Side-chain replacements in a minibinder against DinB

The target is the bacterial damage-inducible protein DinB.

Target sequence: MNFEQQIAYNSWANQLIVEAIGGSTETRTDASLLRQFGHLLHVEKEWYNRVMKVNEDTEIWPTLSYEECVDLMSKGSAVDLSEFLSILDEICSYKNSKGVEHKTKVSEILQHVIIHGQHHRAQIALLLRQKGVTPPGTDFIYFTRQT

Starting minibinder, 94 residues: GLTEEELELEEELEELAELANTYFDEFLAFVKKVAKGSEGEVDLDAIESKAEELYKEFEKKFKKYPKVKAKYPGTVEEFYLVLYSIAYDLVNDY

Co-folded model of the target and the binder:
């Protein structure tokens, strides 16, 4: 598995989605779109915090404005998943949402974050289509064709 | 500038977004309370009943937004999808 490529794909796909959400007043203010995208971003942050041992409470279904979503993706605020690359074989110990202890390999957590991101980007694409917006193509194969 | 019709649509969108977020926050708080109060099993009937209540309330109030309804008739279904997603995450685990 080329995790460096997968991380780059994830960032590229999220950027396409945030730009599509920002393309009109209707999409930029839509509560359902923003709740799904805010969820996607905060789940990445929660897993980052678990792996990197950042002691922070993360609401995984936040209320975020479009501008707050953009700020979360900015260089100064965005979690850097590439920090996982040097510890892919390590085991992360964490408590799940119900307080139960789990141990998961960092590479599997990273794979989960990538898959989870595309799951919610697909839901966002459906919402964009229903609002008359042609959703961006975020399939991994499209990313590979740009090189 | 925006036409009068476009301004009215934007006003409806803003009001509807505030309404939807109020219900999302209410539902999120409810599910957290139900999940936290359960030692081993979550009361799924309570969560389902709350989701149905908020869905019906949102659907009823959505009728007050005729410009959004005409342009985006799937809005109520999109609202329910988010409620379902919130419930799924908090009933299971993450």
């Amino acid at each position: 598995m080329n995790f460096e490529q997968q991380i780059a794909y994830n960032s590229w796909a999220n950027q396409l989605i945030v730009e599509a959400i920002g393309g009109s007043t209707e999409t930029r203010t839509d509560a359902s779109l923003l709740r799904q995208f805010g969820h996607l971003l905060h789940v990445e942050k929660e897993w980052y915090n678990r792996v990197m041992k950042v002691n922070e409470d993360t609401e995984i279904w936040p209320t975020l404005s479009y501008e707050e979503c953009v700020d979360l993706m900015s260089k100064g605020s965005a979690v850097d998943l590439s920090e996982f690359l040097s510890i892919l074989d390590e085991i992360c110990s964490y408590k799940n949402s119900k307080g139960v202890e789990h141990k998961t390999k960092v590479s599997e957590i990273l794979q989960h974050v990538i898959i989870h991101g595309q799951h919610h980007r697909a839901q966002i694409a459906l919402l964009l289509r229903q609002k008359g917006v042609t959703p961006p193509g975020t399939d991994f194969i499209y990313f590979t064709r740009q090189t | 500038g925006l036409t009068e019709e476009e301004l009215e649509l934007e006003e409806e969108l803003e009001e509807l977004a505030e309404l939807a977020n109020t219900y999302f926050d209410e539902f999120l708080a409810f599910v957290k309370k139900v999940a936290k109060g359960s030692e081993g099993e979550v009361d799924l009937d309570a969560i389902e009943s709350k989701a149905e209540e908020l869905y019906k309330e949102f659907e009823k109030k959505f009728k007050k937004y005729p410009k959004v309804k005409a342009k985006y008739p799937g809005t109520v279904e999109e609202f329910y999808l988010v409620l379902y997603s919130i419930a799924y995450d908090l009933v299971n685990d993450y």

Nothing here is measured in the lab; all structures and binding effects are computational predictions.

Round 1 makes the replacement Y72H in the starting binder, and the takeaway is that predicted binding improves. In a binder loop, Y72 lies against target E26 and K131, while the smaller H72 keeps only the K131 contact. A compact polar ring may suit this charged patch better, though the contacts alone do not explain the gain. The Y72H variant becomes the parent sequence, the best design so far and the basis for further replacements.

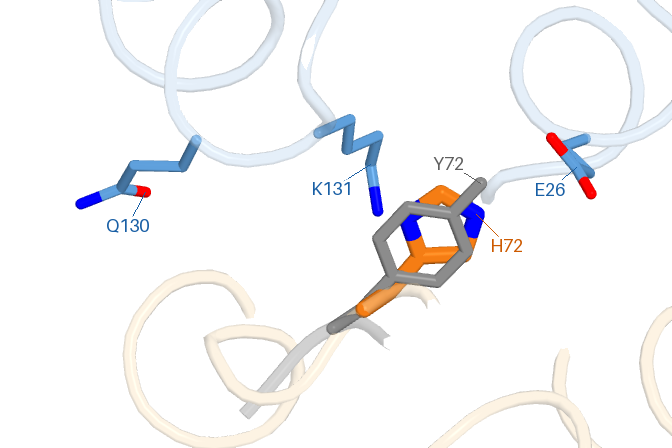
Y72H near target E26, Q130 and K131, with the old side chain in gray, the new one in orange and target residues in blue. Only one of the repeated predictions is pictured each time, with dashes for its possible hydrogen bonds; the text counts only contacts that most of the models share.

Round 2 tries N21W in the binder's helix 1, and what it does, basically, is reduce predicted binding sharply. N21 hydrogen bonds to target R35 and touches T63. W21 spreads over target A31, L34, R35 and T63 but gives up the hydrogen bond. Binder S85 also gains hydrogen bonds to target Q36 and Q123. The added contacts apparently cannot make up for putting a bulky ring in a polar site, and N21 stays.

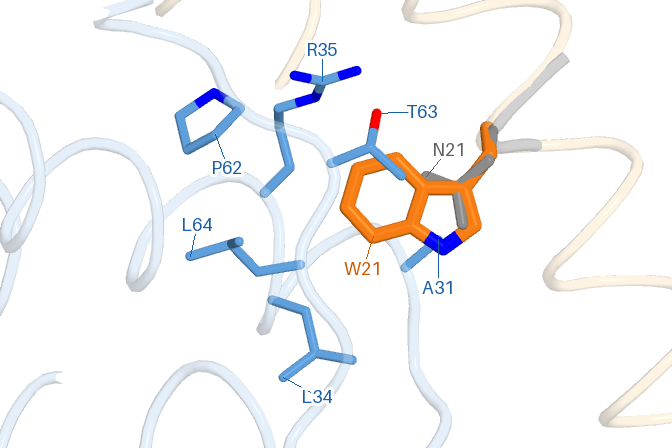
N21W among target A31, L34, R35 and T63.

In round 3 the binder carries L13N, L28T, E78S and Y88S, and is predicted to underperform the parent sequence in binding. In helix 1, L13 rests on target E26 and L28 on target W61, and their shorter polar replacements hardly reach the target. In helix 4, S78 trades the glutamate's contacts for a hydrogen bond to target Q130, while position 88 has no lasting contact either way. Lost leucine packing is a plausible cause, but the replacements are not separated. The set is dropped.

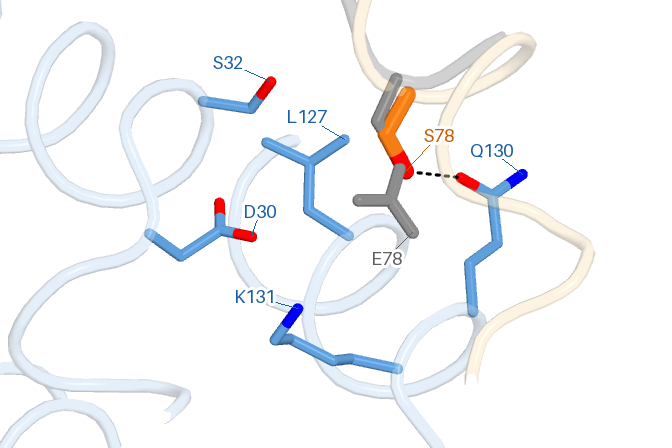
E78S with target D30, L127, Q130 and K131.

Round 4 tests F24N, and versus the parent sequence this variant is predicted to be much the weaker binder. From helix 1, F24 covers target A31, S32 and R35, whereas N24 only grazes R35. Binder L9 also loses contact with target E26, and binder Y94 loses its backbone-to-backbone hydrogen bond with target S97. The patch under position 24 seems to need a broad hydrophobic face, so F24 is kept.

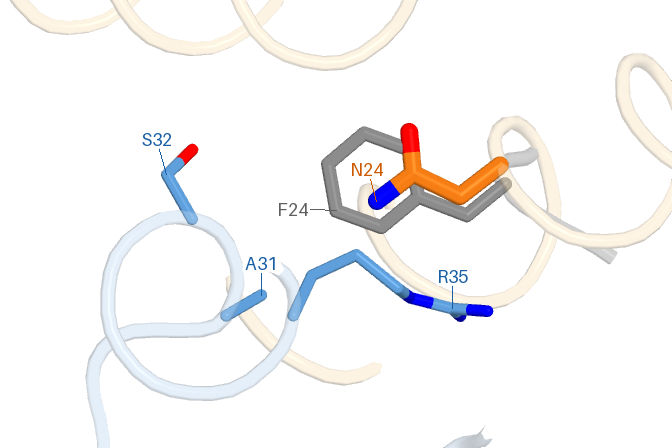
F24N beside target A31, S32 and R35.

Round 5 pairs L13R with I86F, and the thing to note is that predicted affinity weakens greatly. R13 lies against target E26 as the leucine does, forming no salt bridge despite the opposite charges. In helix 4, F86 keeps the isoleucine's contact with target W61 and adds R35, while binder V82 loses its own contact with R35. The larger ring may crowd its neighbors, but either replacement could be responsible. Neither is retained.

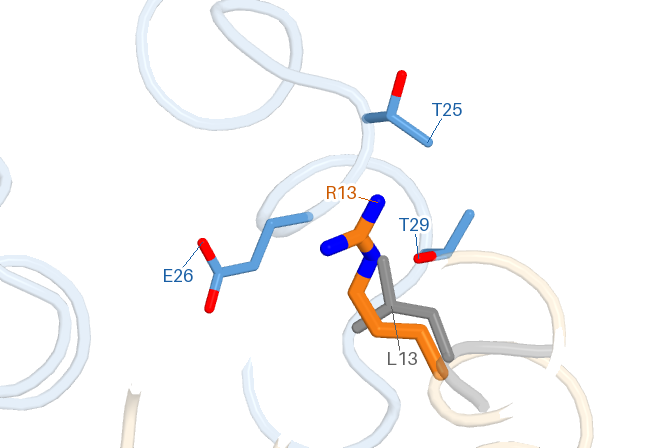
L13R near target T25, E26 and T29.

The takeaway for N21D, in round 6, is that predicted binding deteriorates. D21 still touches target T63, and a salt bridge replaces the hydrogen bond to target R35. That looks attractive, but binder D25 already pairs with R35, and a second carboxylate nearby may cost more in repulsion and desolvation than it returns. Together with N21W, this suggests that position 21 prefers a small, neutral, polar side chain. The parent sequence is unchanged.

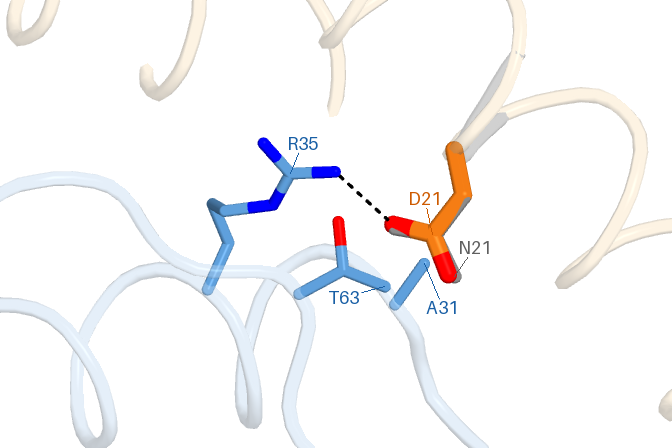
N21D with target A31, R35 and T63.

Round 7 combines G74L and E78S, and what the pair does is boost predicted binding. Loop residue G74 has no stable contact, whereas L74 rests against target Q130. E78 touches target L127 and Q130 and forms a salt bridge with K131, but also sits near the like charge of target D30. S78 simply hydrogen bonds to Q130. Elsewhere, binder L81 meets target L126, and binder S85 bonds to target Q36 and Q123. New packing and relief of repulsion may both help, although E78S also belongs to the losing set of round 3 and neither replacement is tested alone. Both enter the parent sequence.

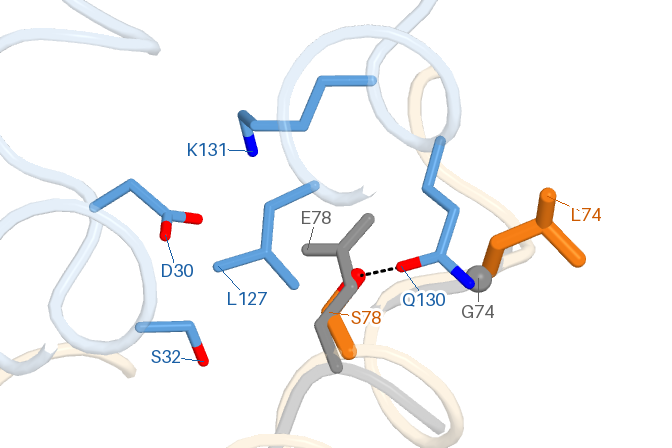
E78S and G74L near target D30, L127, Q130 and K131.

Round 8 gives the binder E39D, with which it is predicted to roughly match the parent sequence in binding. Neither side chain at this loop position holds a contact with the target, and the charge is the same, so little changes at the interface. E39 stays.

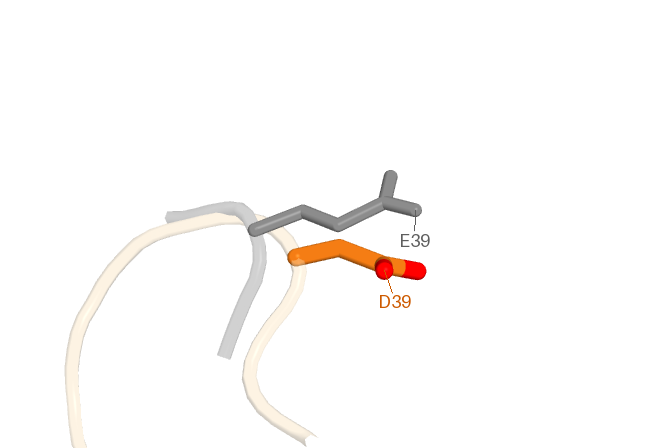
E39D, with no target residue close enough to draw.

Round 9 introduces E11K, L28I, A35Y and L90I, and versus the parent sequence this variant is expected to be the stronger binder. In helix 1, A35 only brushes target K98, while Y35 lies against it and makes a hydrogen bond involving the backbone. Binder S38 gains hydrogen bonds to K98 too. I28 preserves the packing on target W61, I90 grazes W61 where L90 grazes target I60, and position 11 stays out of contact. Binder D89 now touches target H39 without hydrogen bonding to it. The new hold on K98 is the likeliest explanation, though no variant isolates it. All four are carried forward.

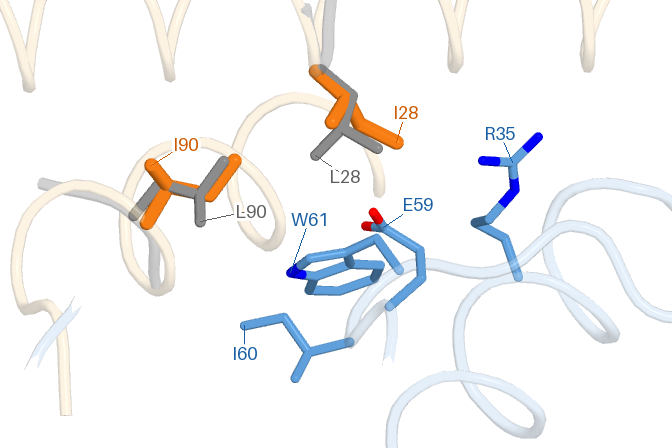
L28I and L90I with target R35, E59, I60 and W61.

Round 10 concerns L7K, which leaves predicted affinity about as it is. Neither leucine nor lysine at this helix 1 position engages the target. The hydrogen bond from binder D89 to target H39 returns without evident benefit, and the replacement is not adopted.

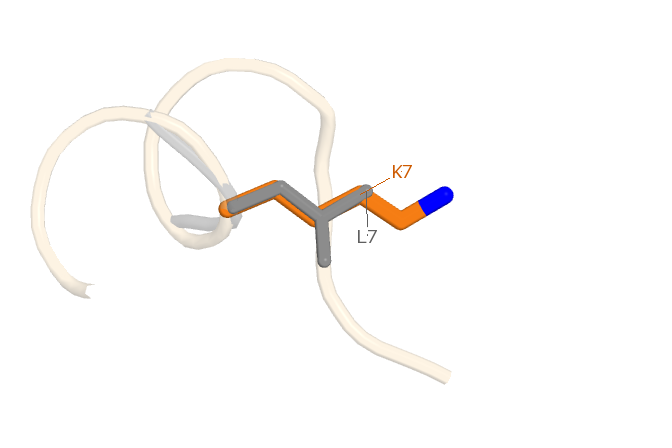
L7K, with no target residue near enough to be drawn.

Round 11 makes A17Y, V82I, S85D and D93L, and the takeaway is that predicted binding deteriorates badly. A17 scarcely reaches target T29 and A31, while Y17 packs against both and L34. I82 keeps target S32 but exchanges R35 for Q36. D85 retains the serine's hydrogen bond to target Q36 and loses the one to Q123. L93 abandons the aspartate's hydrogen bonds to target N96 and S97, although binder Y94 picks up contacts with S97. The lost polar contacts may outweigh the new packing, but blame cannot be pinned on one replacement. The parent sequence stands.

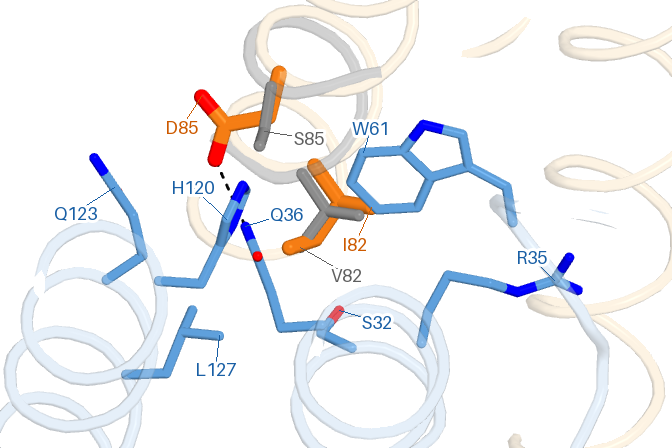
V82I and S85D among target S32, R35, Q36 and Q123.

Round 12 joins E39D with N92G, and what they do, basically, is leave predicted binding where it is. Neither position has a persistent target contact before or after. Binder V82 gains contact with target L127 and binder D89 bonds to target H39, with no clear effect. The pair is set aside.

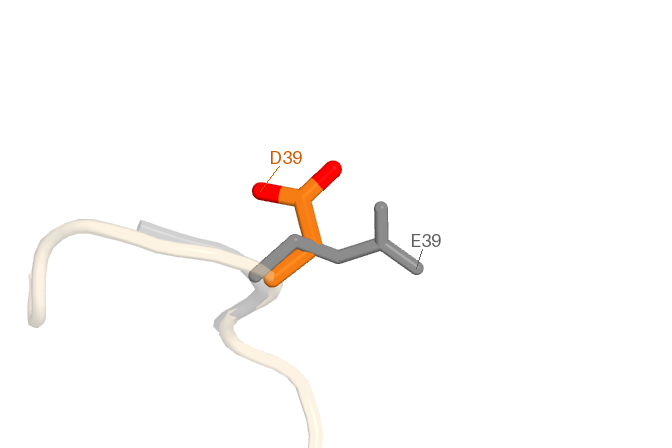
E39D in close-up, with no target residue within drawing distance.

Carrying L9F and G37K in round 13, the binder is predicted to bind about as well as the parent sequence. In helix 1, F9 settles against target E26, which L9 only skims, and position 37 makes no steady contact in either form. Binder V82 and D89 gain the same contacts as in round 12, while binder K36 loses target S97. These shifts appear to be minor or to cancel, and neither replacement is kept.

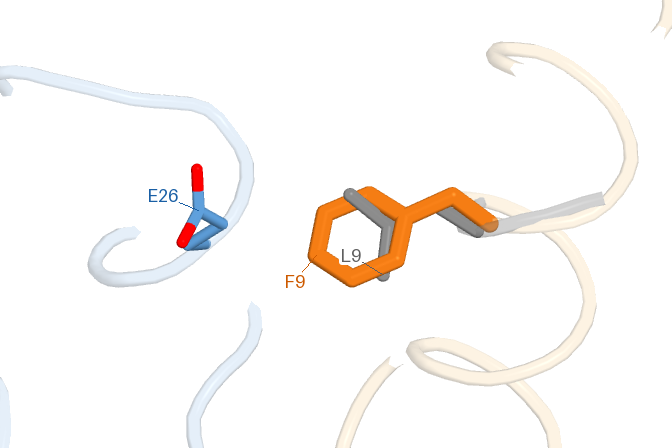
L9F beside target E26.

Round 14 tests E8L with L9F, and versus the parent sequence the variant is predicted to be about an equally good binder. Position 8 stays clear of the target, and F9 again turns a glancing contact with target E26 into a fuller one. With round 13, this suggests that an aromatic ring against that glutamate adds little. The parent sequence remains as it is.

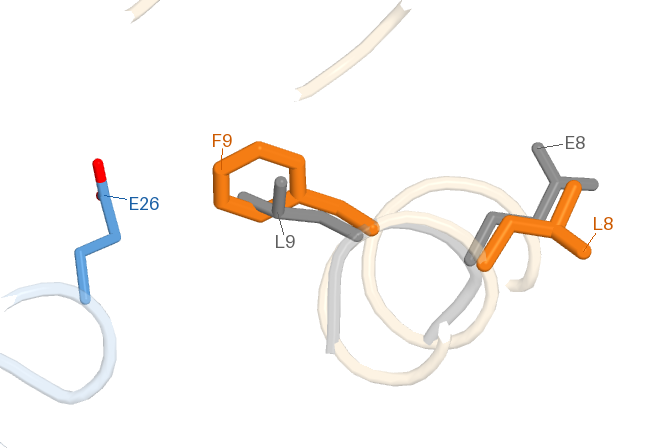
L9F and E8L with target E26.

Round 15 brings K36F, L81F, V82A and D89G, which together weaken predicted affinity. F36 adds target K98 to the lysine's contact with S97, and F81 adds target Q123 and L127 to the leucine's contact with L126. A82, however, keeps only target S32 and loses R35. G89 gives up the aspartate's packing on target H39 and W61 and its hydrogen bond to W61, and glycine tends to destabilize helices. Binder D93 also loses its hydrogen bonds to target N96 and S97. These losses plausibly outweigh the aromatic gains, and the set is dropped.

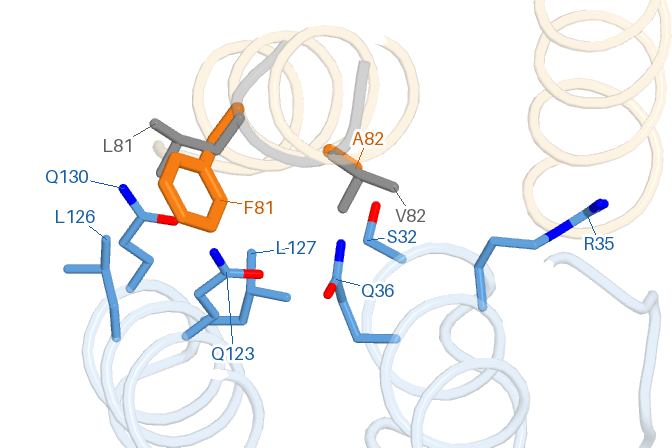
L81F and V82A near target S32, R35, Q123, L126 and L127.

The best design overall comes from round 9 and is predicted to bind far better than the start. It carries E11K, L28I, A35Y, Y72H, G74L, E78S and L90I, and its interface is modelled with confidence.

Final sequence: GLTEEELELEKELEELAELANTYFDEFIAFVKKVYKGSEGEVDLDAIESKAEELYKEFEKKFKKYPKVKAKHPLTVESFYLVLYSIAYDIVNDY

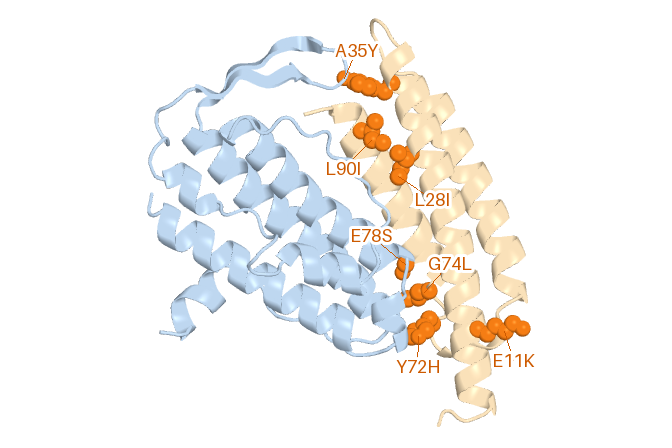
The whole final complex, with the target in pale blue, the binder in pale orange and the side chains that differ from the start as orange spheres.

The predictions favor a binder whose helices 1 and 4 pack around target R35 and W61. On the binder, that means an aromatic face at 24, aliphatic side chains at 28, 82 and 86, and a neutral amide at 21 beside the D25 salt bridge to R35. Polar binder residues complete the interface: S85 bonds to target Q36 and Q123, D89 to target W61, and D93 to target N96 and S97. Near target E26, Q130 and K131, the favored binder residues are histidine at 72, leucine at 74 and serine at 78, with tyrosine at 35 against target K98. Of these preferences, only those at 21, 24 and 72 rest on single replacements.

The predictions disfavor a bulky or acidic residue at binder position 21 and a small polar one at 24. Less certainly, since the replacements come in groups, they argue against polar residues at 13 and 28, a large ring at 86, and disturbing the hydrogen bonds of 85, 89 and 93. Changes at the noncontacting positions 7, 8, 37, 39 and 92 offer little, and extra contact surface is not expected to help when established hydrogen bonds are the price.